The binder, an antibody Fv, covers a largely helical surface of the flagellar protein FliT from an unclassified Clostridium, where acidic side chains lie beside a patch of leucines. All structures here, and all verdicts on binding, are computed rather than measured.

Target: MISLRQQLEEYESTIVDLIEGVKENQELSDLLLRKKNNLLKEIKEAKYDEEEIRRNLDELNIPAIENELELTIKKEMVKIKKKIENIRTAKLARRNYKSLQQEKFVLFRGKA

Starting design: VH: DVQLQESGPSLVKPSQTLSLTCSVTGDSLKNIYVSWIRKFPGNRLEYMGYVGGGGNASYNPSLKSRISITRDTSKNQYYLDLNSVTTEDTATYYCANRHLGYWGQGTLVTVSA VL: DIVLTQSPATLSVTPGNSVSLSCRASQSIKYDLHWYQQKSHESPRLLIKYAFALQSGIPSRFSGSGSGTDFTLSINSVETEDFGMYFCQQSAKYPYTFGGGTKLEIK

In silico complex, binder last:
Amino acid sequence: MISLRQQLEEYESTIVDLIEGVKENQELSDLLLRKKNNLLKEIKEAKYDEEEIRRNLDELNIPAIENELELTIKKEMVKIKKKIENIRTAKLARRNYKSLQQEKFVLFRGKA
Amino acid sequence: DVQLQESGPSLVKPSQTLSLTCSVTGDSLKNIYVSWIRKFPGNRLEYMGYVGGGGNASYNPSLKSRISITRDTSKNQYYLDLNSVTTEDTATYYCANRHLGYWGQGTLVTVSA
Amino acid sequence: DIVLTQSPATLSVTPGNSVSLSCRASQSIKYDLHWYQQKSHESPRLLIKYAFALQSGIPSRFSGSGSGTDFTLSINSVETEDFGMYFCQQSAKYPYTFGGGTKLEIK
Repeated sequence: MISLRQQLEEYESTIVDLIEGVKENQELSDLLLRKKNNLLKEIKEAKYDEEEIRRNLDELNIPAIENELELTIKKEMVKIKKKIENIRTAKLARRNYKSLQQEKFVLFRGKA
Repeated sequence: DVQLQESGPSLVKPSQTLSLTCSVTGDSLKNIYVSWIRKFPGNRLEYMGYVGGGGNASYNPSLKSRISITRDTSKNQYYLDLNSVTTEDTATYYCANRHLGYWGQGTLVTVSA
Repeated sequence: DIVLTQSPATLSVTPGNSVSLSCRASQSIKYDLHWYQQKSHESPRLLIKYAFALQSGIPSRFSGSGSGTDFTLSINSVETEDFGMYFCQQSAKYPYTFGGGTKLEIK
């Protein structure tokens, strides 16, 4: 049996691993992004109390690390765009990095 | 990068509480998860538990009646308390980060009358 | 708990030769398998994360493969500094567990 807190701690840890992986290893990044999205899906499907989710997100500082991941992905995409300009090898590289885009817990916070 | 260092007594008597401290230094100390792992004589490793962001801990079920993992974020220190020890708790104790990529040096704790 | 079985328990090798170490899980752990080296009187050192991802600072003669239940750590052209214990560890299901280790020793 896994608790909401344990699921969210695993989600947080997966994002930390992904921030490092995006810089270093495309295959690991793809794997971790799928893991992250599956954890998010599992938490949403478990239908936990929304206030309990919000409290744990704040305590774990998850919105901040989600934003750090998003910023890291943007930086890596800029590096890839520069390499593409130099090599003129656009289509394959662009497709590989497109898979790093992520879902967030924004829906649970309800635009509140 | 993160650096971890264990400290505490090297000898504890049976039925007492084993108390260890992990001191953590380095960048990005916010939301550090610290895990405790022990290595028994004979090279068997056991994951004991962790404490993470927000101060909540999770324990190996085999230990949960005897174990407490806590932290003091103002000191960047993380604590292991293991109650009611026996000679079977003799081991080298390590603290490590969440990823188990950074480990302390380990401290041998002998439980002996 | 998920049991990790490492084989062989001891592997004797002459430096320069290549070796493979096995770790088998009692149920599928997908890619959530990590490899550590521990030399005498040292702390464990993370070599490979998620079955295949070589960690920064680890020599390229180390590699990992496998998924599901069967995993392999390979060392191409073993060097004298590689002798010691090797452990696998799973992070798929709490509590995390370790294998019993393989001792890599000089022949």

Numbering runs sequentially along each chain, not by an antibody scheme. Binder residues are marked heavy-chain or light-chain; unmarked residues are the target's. The starting design is the current lead until a variant outranks it.

## Trial 1

Heavy-chain Arg98 grazes Glu9, Glu10 and Ser13, while light-chain Phe52 rests against Glu27, Leu28 and Leu31. Assume heavy-chain Arg98Tyr and light-chain Phe52Leu are introduced. Is binding predicted to drop?

Prediction: Yes, it drops. The tyrosine meets Ser13, the leucine finds no lasting contact, and the binder shifts. Either mutation could be responsible.

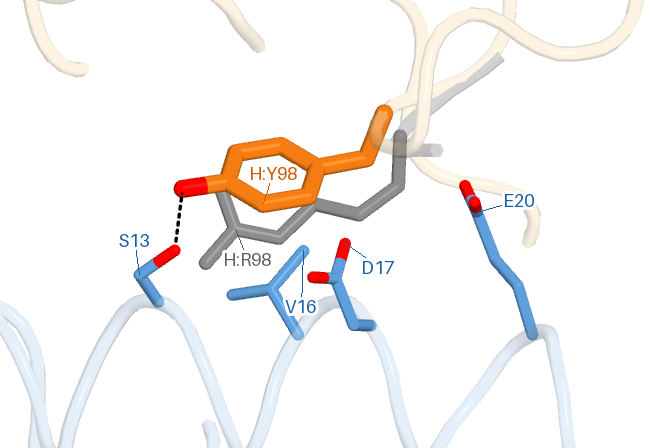
Heavy-chain Arg98Tyr with Ser13, Val16 and Asp17, the old binder overlaid on the new pose (old side chain gray, new orange, target blue). These views use one predicted model apiece and draw its polar contacts as dashes; the text follows the consensus of the predictions, so the two can differ.

## Trial 2

Heavy-chain Tyr50 hydrogen-bonds to Glu9. Light-chain Tyr50 hydrogen-bonds to Asp17 and lies against Leu28 and Leu32, sharing the leucine patch with light-chain Phe52. How should heavy-chain Tyr50Phe with light-chain Tyr50Ala and Phe52Tyr rank against the current lead?

Prediction: Far below it. No reliable pose emerges. Losing two hydroxyls that bond to carboxylates, plus a ring covering leucines, is a plausible cause.

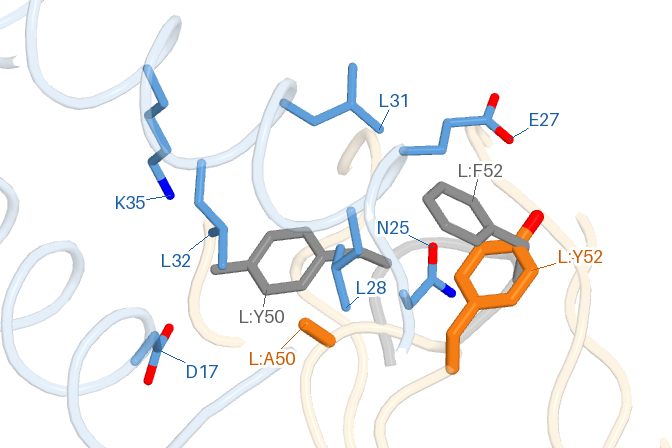
Light-chain Tyr50Ala and Phe52Tyr with Asp17, Leu28, Leu31 and Leu32.

## Trial 3

Heavy-chain Gly55 has no stable partner, while light-chain Tyr50 and Phe52 cover Asp17 and the leucines. Is heavy-chain Gly55Gln with light-chain Tyr50Leu and Phe52Tyr deleterious to binding?

Prediction: Yes, deleterious. In a shifted pose, the new leucine touches Leu28, Leu31 and Leu32 but cannot bond to Asp17. The new tyrosine only skims the target, and the glutamine stays free. Hydrophobic contact alone may be insufficient here.

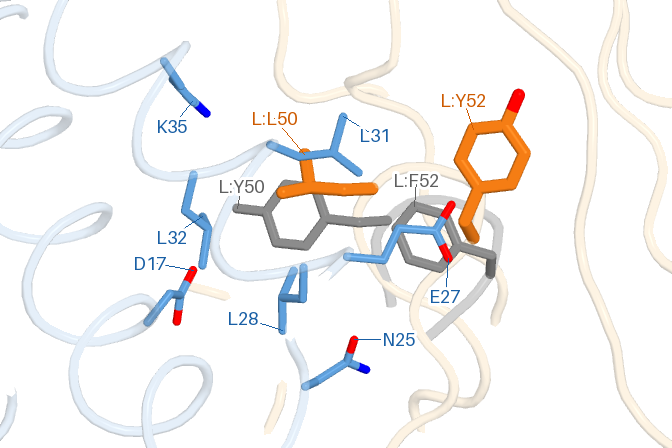
Light-chain Tyr50Leu and Phe52Tyr with Asp17, Leu28, Leu31 and Leu32.

## Trial 4

Light-chain Tyr31 leans on Leu31. Assume light-chain Tyr31Lys is introduced. Is binding predicted to drop?

Prediction: No, it stays about level. Lysine also reaches Leu31, probably using its methylene groups in place of the ring. Like any tie, this mutation is not kept.

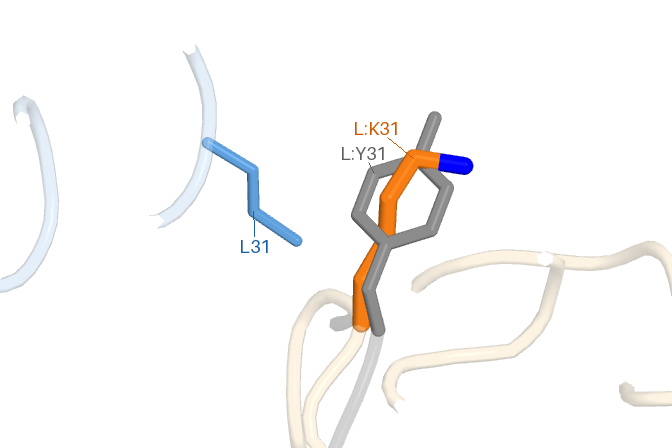
Light-chain Tyr31Lys with Leu31.

## Trial 5

Heavy-chain Asn31 brushes Glu59, Leu60 and Asn61. Heavy-chain Tyr33 lies against Glu9 and Glu12, hydrogen-bonding to the latter. How should heavy-chain Asn31Gln and Tyr33Gln together rank?

Prediction: About level with the current lead. Heavy-chain Gln31 grazes Asn61, and heavy-chain Asn56 leaves Arg5. Heavy-chain Gln33 keeps the Glu12 bond, which may make the ring dispensable.

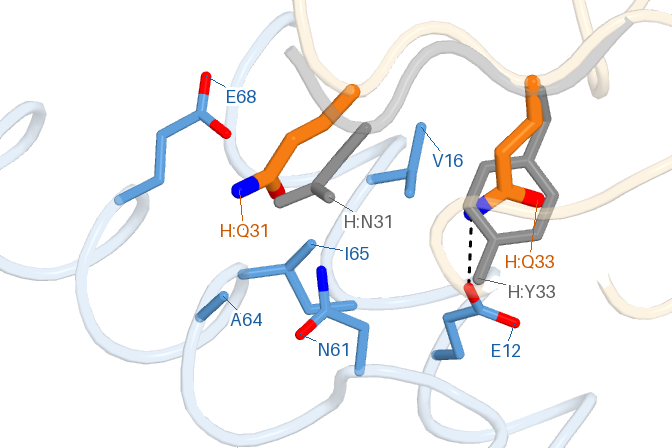
Heavy-chain Tyr33Gln and Asn31Gln with Glu12 and Asn61, the old binder overlaid on the new pose.

## Trial 6

Heavy-chain Tyr33 engages Glu9 and Glu12, whereas heavy-chain Gly55 is unengaged. Are heavy-chain Tyr33Ile and Gly55Tyr together deleterious?

Prediction: Yes, they weaken binding. Neither new residue holds a contact, and the pose moves. Unlike tyrosine or glutamine, isoleucine has no side-chain donor for Glu12, a likely but unisolated cause.

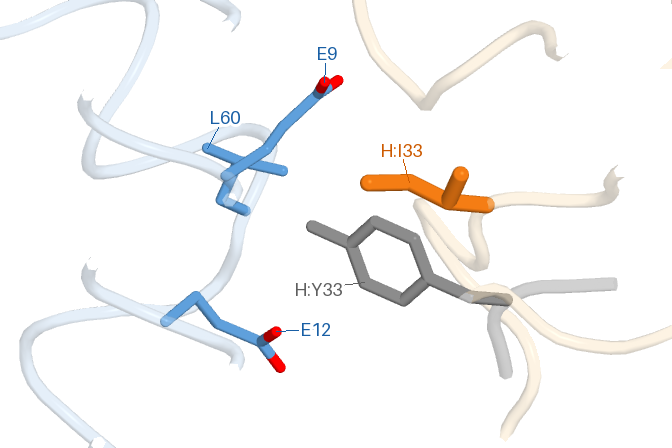
Heavy-chain Tyr33Ile with Glu9, Glu12 and Leu60.

## Trial 7

Light-chain Tyr50 spans Asp17, Leu28 and Leu32. Assume light-chain Tyr50Ile is introduced alone. Is binding predicted to drop?

Prediction: Yes, steeply, and the binder can no longer be placed with confidence. This isolates the tyrosine's importance, which probably comes from serving both an acid and a hydrophobic patch.

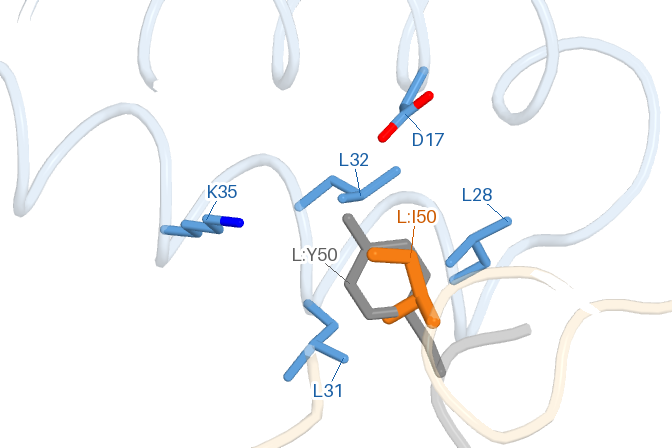
Light-chain Tyr50Ile with Asp17, Leu28 and Leu32.

## Trial 8

Heavy-chain His99 touches Val16 and hydrogen-bonds to Asp17; light-chain Lys30 has no regular contact. How should heavy-chain His99Asn with light-chain Lys30Gly rank?

Prediction: Roughly level with the current lead. Asparagine preserves the Asp17 bond, apparently enough in this setting, and the glycine remains unengaged.

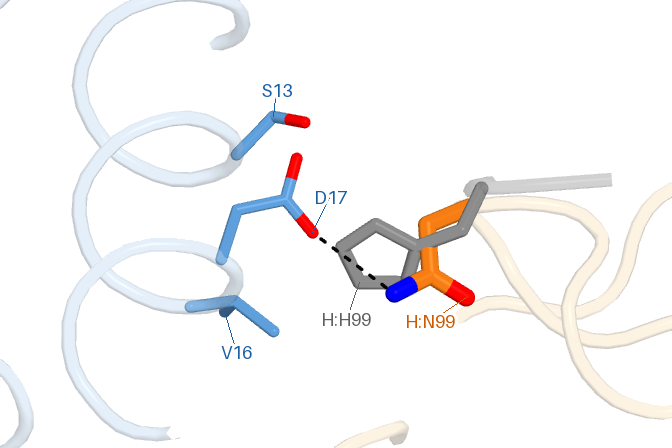
Heavy-chain His99Asn with Ser13, Val16 and Asp17.

## Trial 9

Light-chain Lys49, a framework residue, forms a salt bridge with Asp17, which light-chain Tyr50 also holds. Heavy-chain Ser58 skims Glu9. Is heavy-chain Ser58His with light-chain Lys49Asn and Tyr50Lys deleterious?

Prediction: Yes, severely. No dependable pose remains to inspect. Both light-chain partners of Asp17 are replaced, and a lysine one position along seemingly cannot compensate.

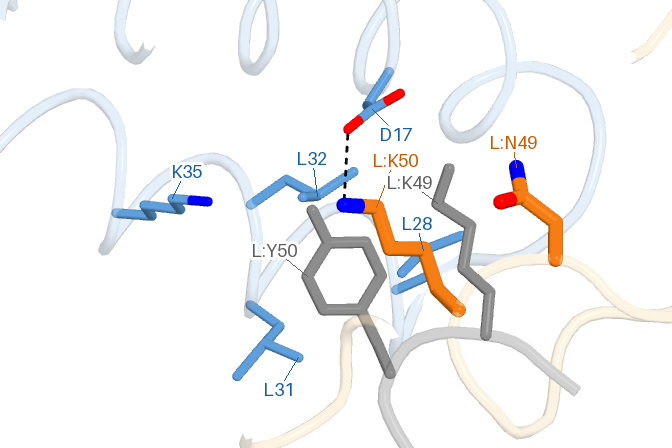
Light-chain Tyr50Lys and Lys49Asn with Asp17, Leu28 and Leu32.

## Trial 10

Light-chain Tyr50 bonds to Asp17 beside the leucines, and light-chain Tyr96 just reaches Glu10. Assume light-chain Tyr50Asn and Tyr96Ser are introduced. Is binding predicted to drop?

Prediction: Yes, it falls. The asparagine touches Leu28 and Leu31 but seems too short for Asp17, and the serine is unengaged. Heavy-chain Tyr50 also loses Glu9, while heavy-chain Asn56 trades Arg5 for the Glu59 backbone.

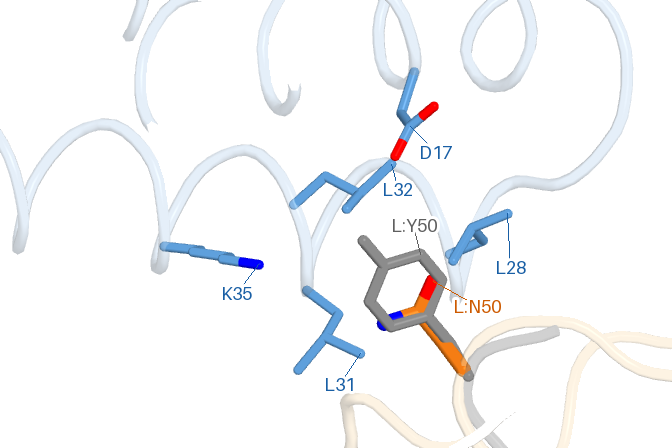
Light-chain Tyr50Asn with Asp17, Leu28 and Leu31.

## Trial 11

Light-chain Tyr94 makes glancing contact with Gln6. How should light-chain Tyr94His rank?

Prediction: About level with the current lead. Histidine touches Gln6 just as lightly, suggesting that neither ring contributes much.

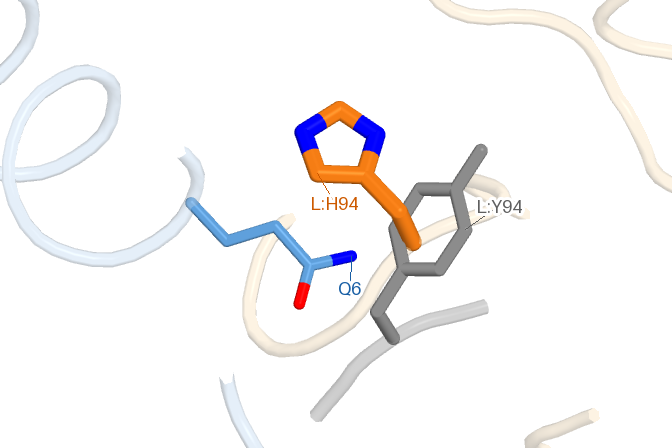
Light-chain Tyr94His with Gln6.

## Trial 12

Heavy-chain Gly53 bonds to Arg5 through its backbone, heavy-chain Asn56 rests against Arg5, and light-chain Tyr31 meets Leu31. Are heavy-chain Gly53Lys and Asn56Gln with light-chain Tyr31Met deleterious?

Prediction: No, they are neutral. Those contacts all persist. The lysine adds a Glu12 salt bridge and Leu60 contact, and the glutamine hydrogen-bonds to Arg5. The added contacts do not explain the tie; desolvating and ordering flexible side chains may offset them.

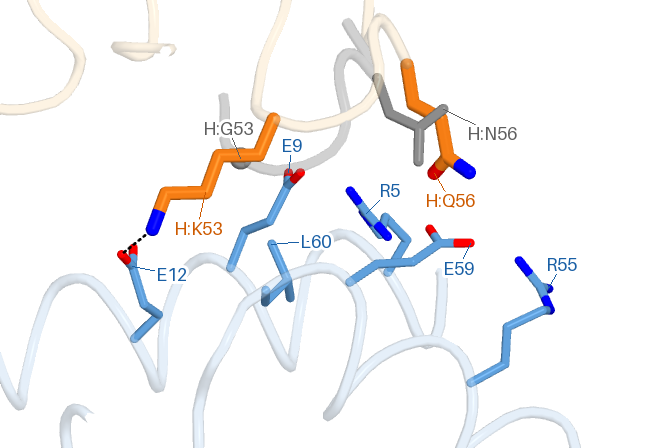
Heavy-chain Gly53Lys and Asn56Gln with Arg5, Glu12 and Leu60.

## Trial 13

Heavy-chain Ile32 makes no persistent target contact. Assume heavy-chain Ile32Arg is introduced. Is binding predicted to drop?

Prediction: No, it rises, and this variant becomes the current lead. Arginine forms a salt bridge with Glu12 and a hydrogen bond to the Leu60 backbone, while heavy-chain Ser58 gains a bond to Gln6. Length and positive charge likely suit this acidic region.

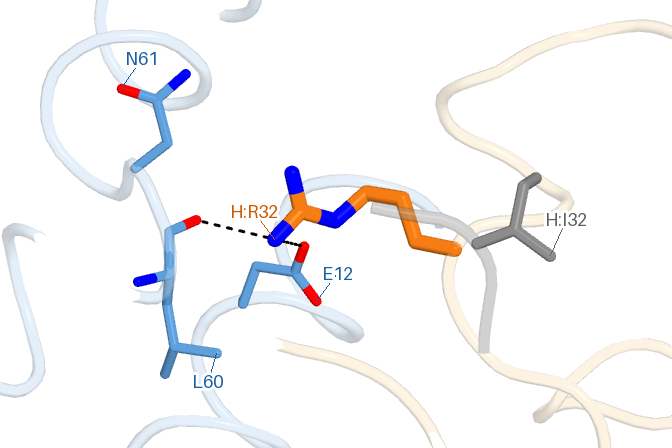
Heavy-chain Ile32Arg with Glu12, Leu60 and Asn61.

## Trial 14

In the current lead, heavy-chain Lys30 forms a salt bridge with Glu20, heavy-chain Gly53 bonds to Arg5, and heavy-chain Asn56 grazes Arg5 and Glu9. How should heavy-chain Lys30Leu, Gly53Ser and Asn56Ser together rank?

Prediction: Above the current lead, so all three carry forward. The binder shifts, setting the leucine against Val16 and Ile19. Heavy-chain Ser53 hydrogen-bonds to Asn61, and heavy-chain Ser56 to Arg5 and the Glu59 backbone. Heavy-chain Leu29 gains Ala64 and Ile65, and heavy-chain Tyr33 trades Glu9 for Ile65. Heavy-chain Arg32 loses both its bonds, a cost the new packing and hydrogen bonds apparently outweigh.

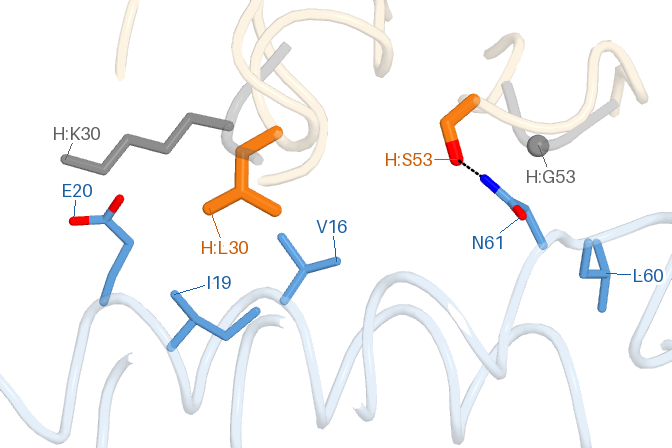
Heavy-chain Lys30Leu and Gly53Ser with Val16, Ile19, Glu20 and Asn61, the old binder overlaid on the new pose.

## Trial 15

Heavy-chain Gly54 skims Glu59, Leu60 and Asn61, while heavy-chain Ser56 links Arg5 and Glu59. Are heavy-chain Gly54Ser and Ser56Asn together deleterious?

Prediction: Yes, strongly. The new serine bonds to Arg5, but the asparagine merely rests against it. Heavy-chain Arg32 regains its bonds, yet heavy-chain Leu30 loses Val16 and Ile19, and heavy-chain Leu29 swaps Ala64 for Val16. Added bulk in this loop may unseat the neighbouring one.

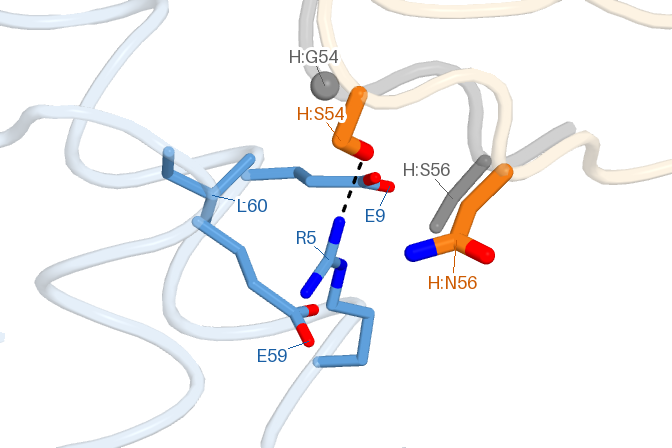
Heavy-chain Ser56Asn and Gly54Ser with Arg5 and Glu59, the old binder overlaid on the new pose.

## Trial 16

Heavy-chain His99 now only brushes Val16 and Asp17; light-chain Phe52 still covers Glu27, Leu28 and Leu31. Assume heavy-chain His99Asn and light-chain Phe52Asp are introduced. Is binding predicted to drop?

Prediction: No, it rises, and both join the current lead. Asparagine hydrogen-bonds to Asp17 and to Ser13's side chain and backbone. The aspartate has no stable partner, and heavy-chain Tyr50 gains contact with Glu9. The asparagine, part of a tie in trial 8, may fit the shifted pose better, though its effect is not isolated.

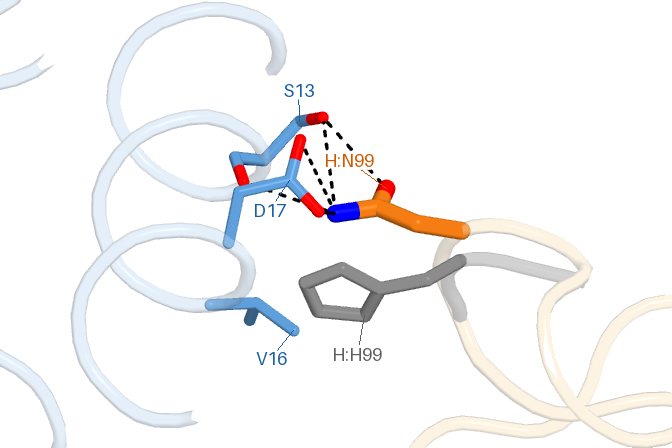
Heavy-chain His99Asn with Ser13, Val16 and Asp17.

## Trial 17

Heavy-chain Asn99 holds Ser13 and Asp17, light-chain Ala53 meets Leu28, and light-chain Ser56 grazes Glu24. How should heavy-chain Asn99Lys with light-chain Ala53Tyr and Ser56Leu rank?

Prediction: Far below the current lead. The lysine scarcely contacts Asp17 and the new leucine is unengaged, although the tyrosine adds Asn25 and Glu27. Heavy-chain Tyr33 and Tyr50 gain hydrogen bonds, but heavy-chain Leu29 and Leu30 lose hydrophobic contacts. Losing those and the asparagine's network probably dominates.

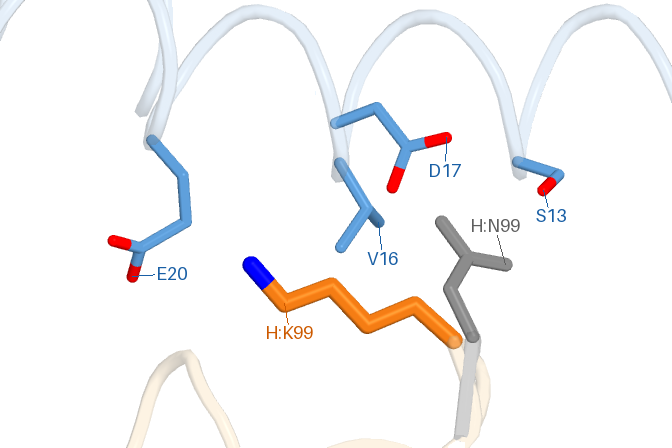
Heavy-chain Asn99Lys with Ser13, Val16 and Asp17.

## Trial 18

Heavy-chain Leu29 sits against Ala64, Ile65 and Glu68. Is heavy-chain Leu29Asn deleterious?

Prediction: Yes, deleterious. Asparagine hydrogen-bonds to Glu68 but gives up Ala64 and Ile65. Heavy-chain Leu30 loses Ile19, heavy-chain Tyr33 trades Ile65 for Val16, and heavy-chain Ser56 loses Glu59. A polar amide seems a poor match for this nonpolar spot.

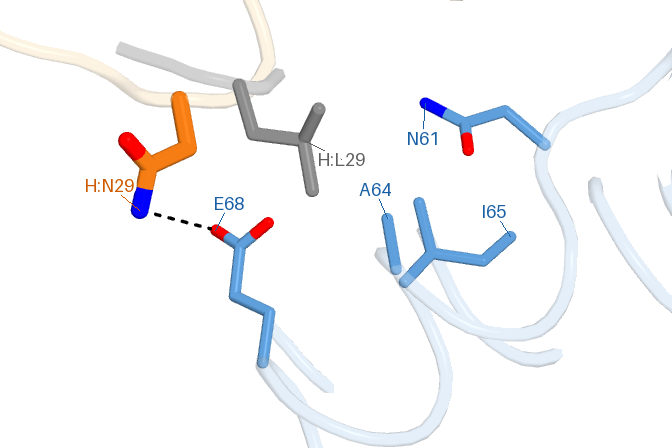
Heavy-chain Leu29Asn with Ala64, Ile65 and Glu68.

## What the predictions favor

The best design comes from trial 16 and is predicted to bind far better than the start. It carries heavy-chain Lys30Leu, Ile32Arg, Gly53Ser, Asn56Ser and His99Asn, plus light-chain Phe52Asp.

Final design: VH: DVQLQESGPSLVKPSQTLSLTCSVTGDSLLNRYVSWIRKFPGNRLEYMGYVGSGGSASYNPSLKSRISITRDTSKNQYYLDLNSVTTEDTATYYCANRNLGYWGQGTLVTVSA VL: DIVLTQSPATLSVTPGNSVSLSCRASQSIKYDLHWYQQKSHESPRLLIKYADALQSGIPSRFSGSGSGTDFTLSINSVETEDFGMYFCQQSAKYPYTFGGGTKLEIK

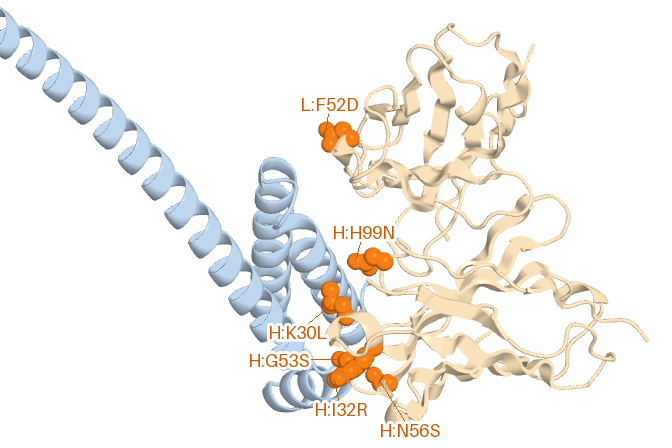
The final complex, target pale blue and binder pale orange, with side chains changed from the start as orange spheres.

The predictions favor surrounding Asp17 with a positive charge and hydrogen-bond donors: light-chain Lys49, heavy-chain Asn99 and especially light-chain Tyr50, whose ring also covers Leu28 and Leu32. They favor hydrophobic side chains at heavy-chain 29 and 30, facing Ala64, Ile65, Val16 and Ile19, and small polar ones at heavy-chain 53 and 56, facing Asn61, Arg5 and Glu59.

In the final model, heavy-chain Tyr33, Tyr50, Ser58 and Arg98 meet the acidic Glu9 and Glu12 with rings, donors and positive charge, while light-chain Asp32 pairs with Lys35. Heavy-chain Arg32 is predicted to help when introduced, though its bonds do not persist. Light-chain 31 and 94 tolerate the substitutions tried.

The predictions disfavor replacing light-chain Tyr50 or putting a polar amide at heavy-chain 29. Less certainly, because these mutations come in groups, they disfavor isoleucine at heavy-chain 33, lysine at heavy-chain 99, and added bulk at heavy-chain 54 and 56 in the final pose.